# Mutational analysis of a minibinder against an Acinetobacter DUF4760 protein

The target was a DUF4760 domain-containing protein from Acinetobacter.

Target sequence: MIGWLYAGRFQFISTIKSHSIQALMNSRLSDSYTEKFDSITKAVERLKKTQNNKDCLTEFDNLNTQEKLDLRYVLNFYEYISIGIRNNEFDEFLLKQMMRSQLINTFIYFEKYIEDIQKEQPTALINLIQLAIRWKK

Starting binder sequence: SEELEEELEQLEQLLEEIGGEMKQMQKETRKKLKEAGSSEEKREILREAQKQLGQYAAIYLEIQAMIYEVEEELEEEEQ

Co-folded model of the target and the binder:
């Protein structure tokens, strides 16, 4: 996880200390978010075009290895957002305007995969699940 | 070790700084939305805000992963 953008923790910390956070926003580190969300958007569009039905049971198995890693990243991001909303650290009204459709579509399309994760880790992604249910209404 | 505890403190401080910047970005986005004159302007403001939020979140999540690693190393030292 850490090493894909930096060689180690000391190099990462030194980079942050020597650059503004805004400079980091323009770096390759911030590009990983865009790449991962683009990857999942393309994968969902590909899967929708090749399927006769919307059975979510097998959707995760139709992802390649990199897409599976990208999905975990995207789901962890949505869980982070959901926790921030629950703790009143983020403005839910604003975030809903930004990302409601994307969050709900990802949750619905990969719901079976999320259930499989919870079999091993019962509290995993629970804030994402609660938020998605609320935002669907 | 003292080095690991210093790393943990530095990482936690960085999380706080990034969290503060994300809150400020949200305030600026709300201001822009109030001043927008059309639905098209609002959609562009929200698209840019989502991009910025994602960029901050990428950094935040990497730091959380590093904090987890440091905490695991500290726990191993207690054994």
């Amino acid at each position: 996880m850490i090493g894909w953008l930096y060689a180690g923790r000391f190099q990462f910390i030194s980079t942050i200390k020597s650059h503004s956070i805004q400079a980091l926003m323009n770096s390759r580190l911030s590009d990983s978010y865009t790449e991962k969300f683009d990857s999942i958007t393309k994968a969902v569009e590909r899967l929708k075009k090749t399927q006769n039905n919307k059975d979510c049971l097998t959707e995760f198995d139709n992802l390649n290895t990199q897409e599976k890693l990208d999905l975990r990243y995207v789901l962890n991001f949505y869980e982070y957002i959901s926790i921030g909303i629950r703790n009143n650290e983020f403005d839910e009204f604003l975030l809903k305007q930004m990302m409601r459709s994307q969050l709900i579509n990802t949750f619905i399309y990969f719901e079976k995969y999320i259930e499989d994760i919870q079999k091993e880790q019962p509290t995993a992604l629970i804030n994402l699940i609660q938020l998605a249910i609320r935002w669907k209404k | 070790s003292e080095e690991l505890e210093e790393e943990l403190e530095q990482l936690e401080q960085l999380l706080e700084e990034i969290g503060g910047e994300m809150k400020q970005m949200q305030k600026e986005t709300r201001k822009k939305l109030k001043e927008a004159g059309s639905s098209e302007e609002k959609r562009e403001i929200l698209r840019e805000a989502q991009k910025q939020l994602g960029q901050y979140a990428a950094i935040y999540l990497e730091i959380q992963a590093m904090i987890y690693e440091v905490e695991e190393e500290l726990e191993e030292e207690e054994q």

None of these binders was made or assayed; all structures and effects on binding are computed predictions.

## 1. E7L and K23Y

In the E7L/K23Y variant, interaction with the target was predicted to be disfavoured relative to the starting design. On the binder's first helix, E7 had formed a salt bridge with target R9 and touched I13, while K23 had rested against target E89. Both mutations removed a charge complementary to its neighbour, a plausible cost, although the variant could not be placed reliably.

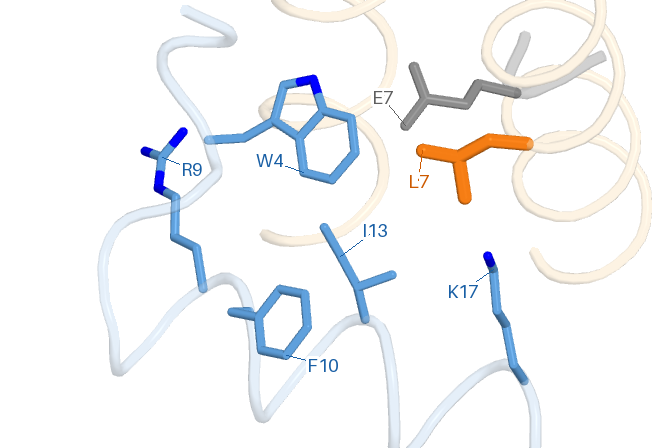
E7L near target W4, R9, F10, I13 and K17, with the old side chain gray, the new one orange and target residues blue. Throughout, dashed lines are the polar contacts of just the one model drawn; the description keeps to bonds found in a majority of the models.

## 2. Q52I and L53V

With Q52I and L53V, the interface was expected to weaken. On the binder's second helix, Q52 had grazed target M25 and L53 had met target I81. No dependable complex emerged. Both replacements were β-branched and may have suited the helix poorly, and valine also had less reach than leucine.

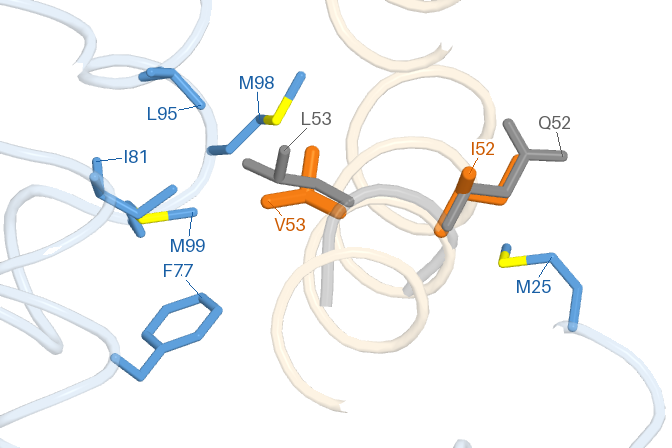
Q52I and L53V near target M25, F77, I81 and L95.

## 3. L53F and Y56K

Applied together, L53F and Y56K were predicted to benefit binding, and this variant became the running best. Binder F53 kept leucine's contact with target I81 and added F90 and L95, suggesting that the ring filled this hydrophobic patch more fully. Binder K56 gave up tyrosine's contact with target M25, and binder E69 and V70 disengaged from target R9. The aromatic packing may have outweighed these losses, but neither mutation was examined alone.

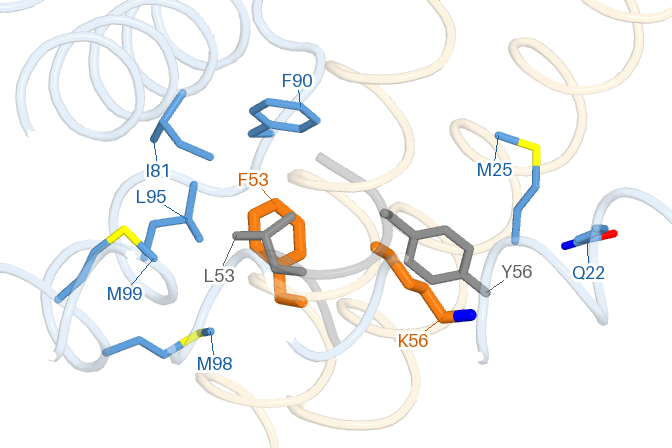
L53F and Y56K near target M25, I81, F90 and L95.

## 4. E7N and A49M

The E7N/A49M variant was of interest because it impaired predicted binding. Binder N7 touched target I13, whereas E7 had no stable partner in the running best, and M49 met target M98 as alanine had. The binder shifted: its R30 gained target F93 and L94, but M22 lost target Y80 and F53 lost target I81. The bulkier methionine may have displaced the helices.

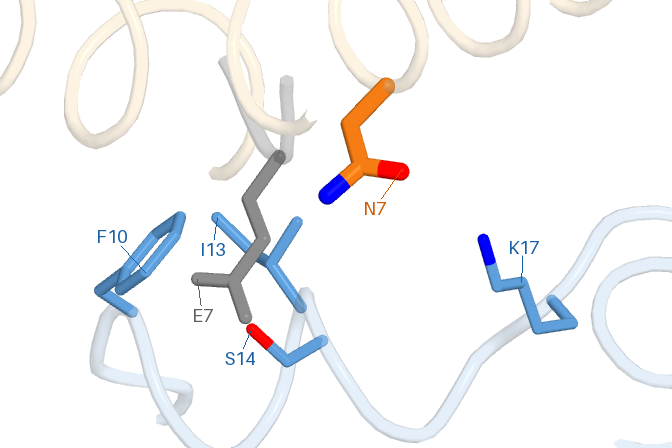
E7N near target F10, I13, S14 and K17.

## 5. I59V and E62D

In the I59V/E62D variant, the modelled interaction was strongly disfavoured. Binder I59 had lain against target M25, and E62 against target L29. Each mutation preserved chemical character while removing a carbon, so reach may have mattered here, although no trustworthy complex was available to confirm this.

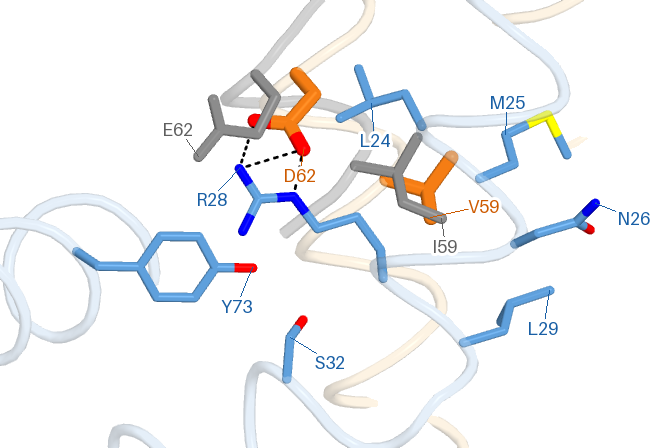
I59V and E62D near target M25, N26 and L29.

## 6. A58N

With A58N, the interface was predicted to become much weaker. Binder A58, midway along the second helix, had sat against target Y33, and the variant found no well-defined position. A larger, polar amide was probably hard to accommodate where a methyl group had met an aromatic ring.

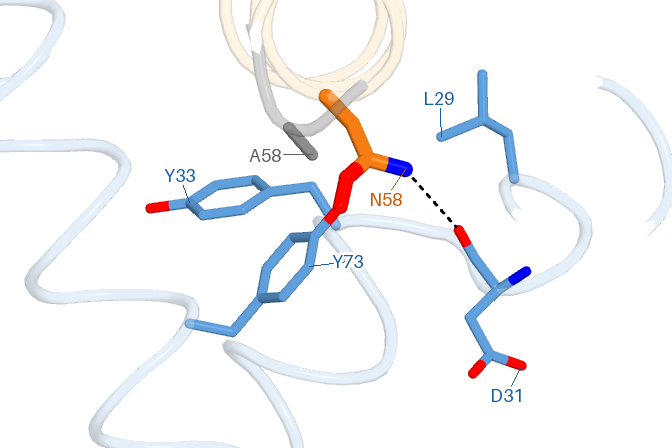
A58N near target L29, D31, Y33 and Y73.

## 7. L46V

Applied to the running best, L46V was predicted to be highly detrimental to binding. Binder L46 had contacted target Q97, and the variant's placement was uncertain. Valine's shorter reach or lower helix propensity may have contributed, but the original contact hardly explained so large an effect.

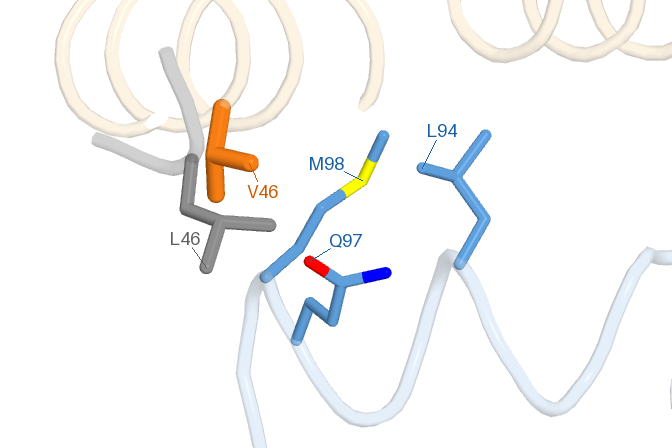
L46V near target L94, Q97 and M98.

## 8. I18V and L61F

The I18V/L61F variant was of interest because it improved predicted binding, and both mutations were carried forward. Binder L61 had contacted target F77 and Y80; F61 retained these and reached target W4, I81 and F90. Binder V18 only brushed target I21, where isoleucine had lacked a consistent contact. Elsewhere, packing increased around target L94, M98 and M99, although binder M22 and F53 lost contacts and Q50 lost a hydrogen bond to the target backbone. Fitting a ring into the aromatic cluster was the likelier source of the gain, though a contribution from I18V could not be excluded.

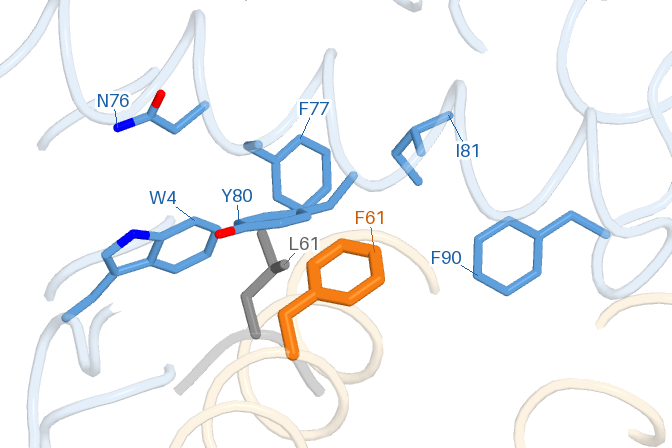
L61F near target W4, F77, Y80, I81 and F90.

## 9. G54S and E62L

In the G54S/E62L variant, interaction with the target was computed to be disfavoured. Binder S54 settled against target Y33, which glycine had only skimmed. Binder L62 kept target L29 but exchanged W4 and Y6 for L5 and F12. Although binder I59 gained target S30, the recently acquired packing on target L94, M98 and M99 disappeared, suggesting that local gains came at the expense of that patch.

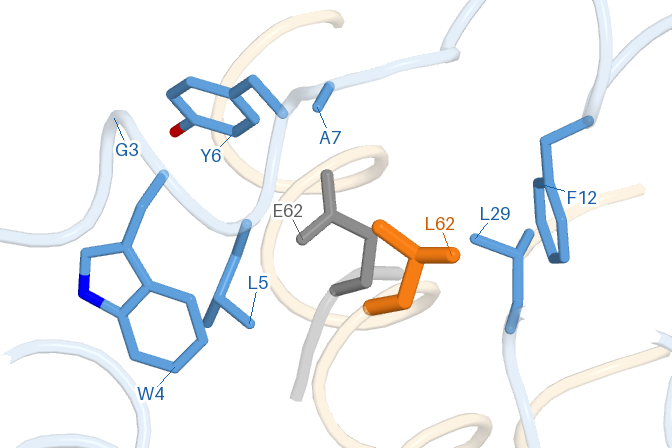
E62L near target W4, L5, Y6, F12 and L29.

## 10. Q10E

With Q10E, the interface was predicted to strengthen, and the mutation joined the running best. On the binder's first helix, Q10 had touched and hydrogen-bonded to target K17, whereas E10 merely grazed target I13. Binder Q50 and I59 also lost target M99 and L24, respectively. The contacts therefore did not explain the gain. Longer-range attraction to target R9 and K17 was possible, but E10 formed no salt bridge.

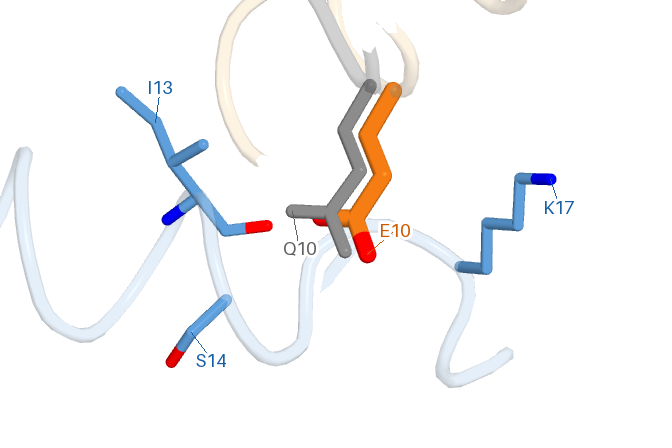
Q10E near target I13, S14 and K17.

## 11. G54L and M66Q

Applied together, G54L and M66Q were predicted to be very harmful to binding. Binder G54 had lain close to target Y33 and F77, and M66 against target R9 and M25. The binder adopted a different arrangement, with L54 on target M25 and Q66 lacking a stable partner. Leucine may have been too large for the space beside the aromatic rings, while glutamine sacrificed methionine's hydrophobic surface.

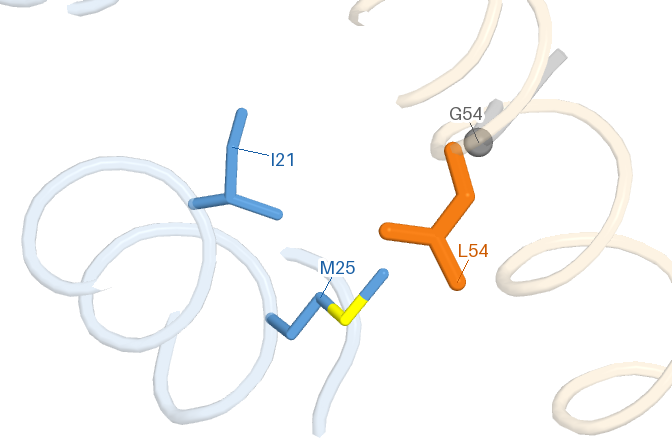
G54L near target I21 and M25, with the old binder superposed on the new pose.

## 12. G54L and A58N

The G54L/A58N variant merited attention because it greatly impaired modelled binding. The binder again sat differently, its L54 meeting target M25 and N58 losing alanine's contacts with target Y33 and F77. Both mutations enlarged residues facing the same rings, consistent with a need for close approach there.

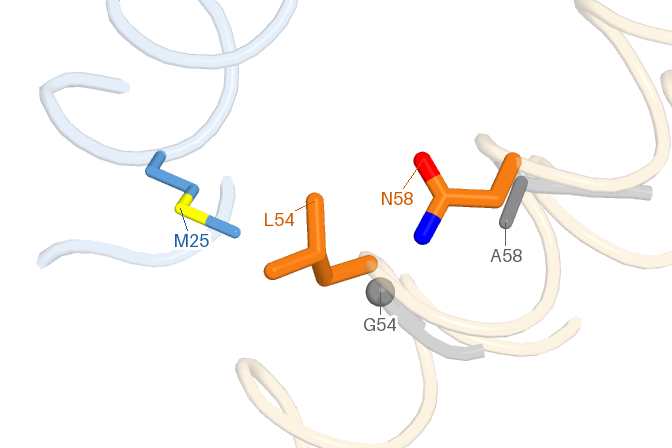
G54L and A58N with target M25, the old binder superposed on the new pose.

## 13. E21Q

In the E21Q variant, the predicted interaction was essentially unaffected, and the mutation was not retained. Binder E21 had made no persistent contact, whereas Q21 leaned on target I21, and binder I59 regained target L24. The neutral amide may have approached isoleucine more easily, but the added contacts brought no evident advantage.

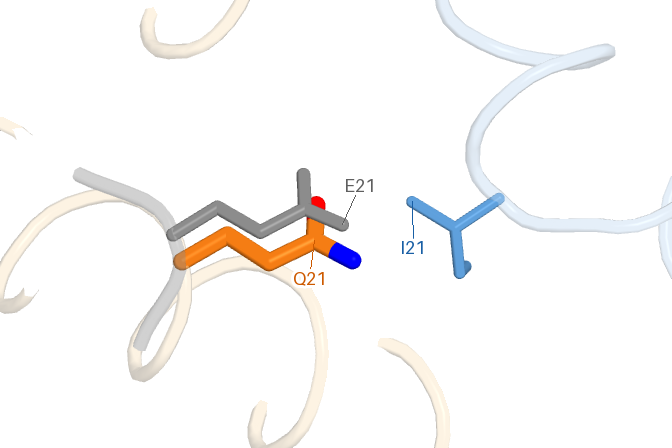
E21Q near target I21.

## 14. Q50L and A58N

With Q50L and A58N, the interface was expected to become weaker. Binder L50 kept target M98 and added Y33 and M99, but forfeited glutamine's hydrogen bond to target Q102. Binder N58 traded packing on target Y33 and F77 for a hydrogen bond to Y73. Binder R30, F53 and Y60 gained contacts, while Q55 lost target Y33 and T34, and E62 lost target L29. Asparagine could thus be accommodated, though apparently at a cost to its neighbours.

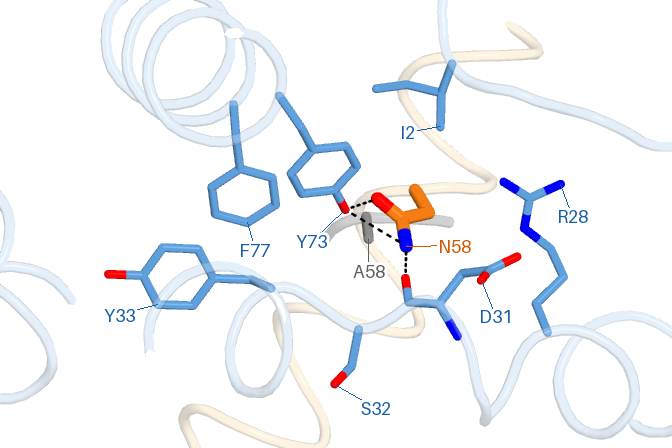
A58N near target Y33, Y73 and F77.

## 15. L14V and A49Q

Applied together, L14V and A49Q were predicted to be roughly neutral for binding, leaving the running best unchanged. Binder V14 preserved leucine's contact with target I16, Q49 touched target M98 more lightly than alanine had, and I59 recovered target L24. Both sites appeared tolerant, unless opposing effects cancelled.

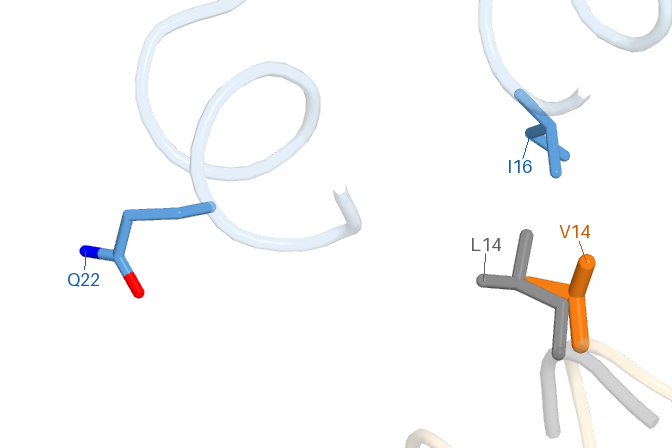
L14V near target I16 and Q22.

## 16. A58N and Y60M

The A58N/Y60M variant was notable because it severely impaired predicted binding. Binder A58 had nestled against target Y33 and F77, while Y60 had scarcely reached target E89. The variant could not be positioned with confidence. The result resembled that of A58N alone, leaving the effect of Y60M unresolved.

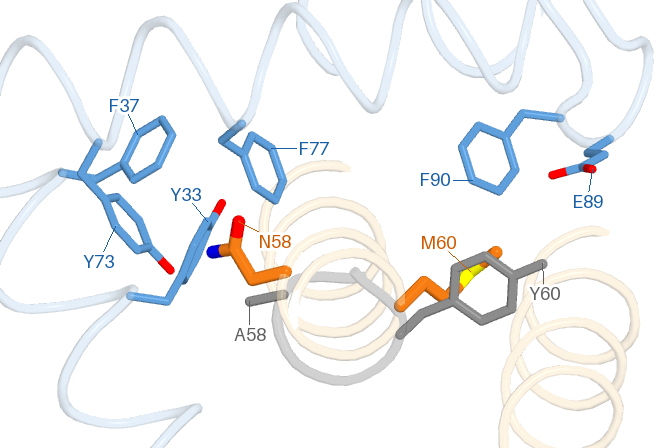
A58N and Y60M near target Y33, F77, E89 and F90, with the variant superposed on the earlier design's pose.

## 17. E3P and Q50K

In the E3P/Q50K variant, the computed interaction was strongly disfavoured. Binder Q50 had contacted target M98 and hydrogen-bonded to Q102, but K50 lay against target M25 and L29 in a different binding mode. Binder position 3 made no lasting contact in either form. A charge may have been unwelcome beside target M98, although proline could also have disturbed the start of the first helix.

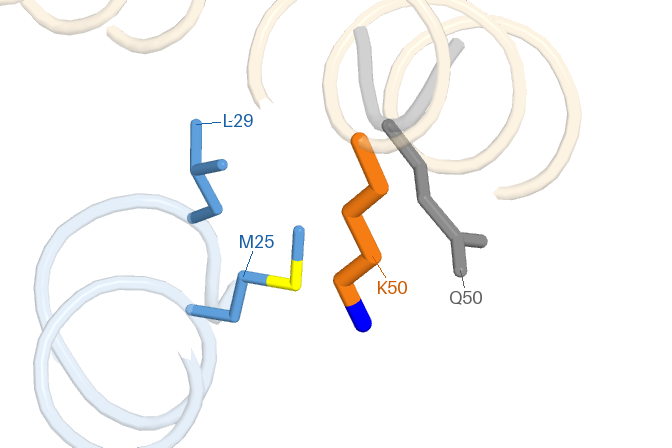
Q50K near target M25 and L29, with the old binder superposed on the new pose.

## The final design and the target's preferences

The best design overall carried Q10E, I18V, L53F, Y56K and L61F. It was predicted to bind far better than the starting design, through a confidently modelled interface.

Final binder sequence: SEELEEELEELEQLLEEVGGEMKQMQKETRKKLKEAGSSEEKREILREAQKQFGQKAAIYFEIQAMIYEVEEELEEEEQ

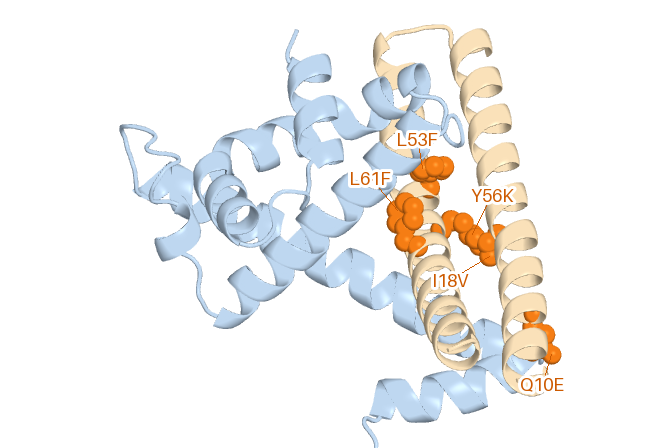
The final complex, with the target pale blue, the binder pale orange and side chains differing from the start as orange spheres.

The predictions favoured a second helix presenting aromatic rings to the target's hydrophobic surface, with F53 against target F90, L95 and M98, and F61 against target F77, Y80, I81 and F90, although each arrived with another mutation. Between them, they favoured small residues, G54 and A58, facing target Y33 and F77. Longer side chains flanked this core: binder L46 on target Q97 and M98, I59 and E62 on target L29, and M66 on target R9 and M25.

Polar contacts completed the modelled interface. Binder Q26, Q50 and Q55 hydrogen-bonded to the target's D91 backbone, Q102 and T34, respectively. Binder R30 paired with target D91, and binder E7, E69 and E73 with target R9. Glutamate was also preferred at binder position 10, for reasons the contacts left unclear.

The predictions argued against enlarging binder positions 54 and 58 or shortening L46. On the weaker evidence of paired mutations, they also discouraged shortening I59 and E62, replacing Q50, or removing the charges of E7 and K23.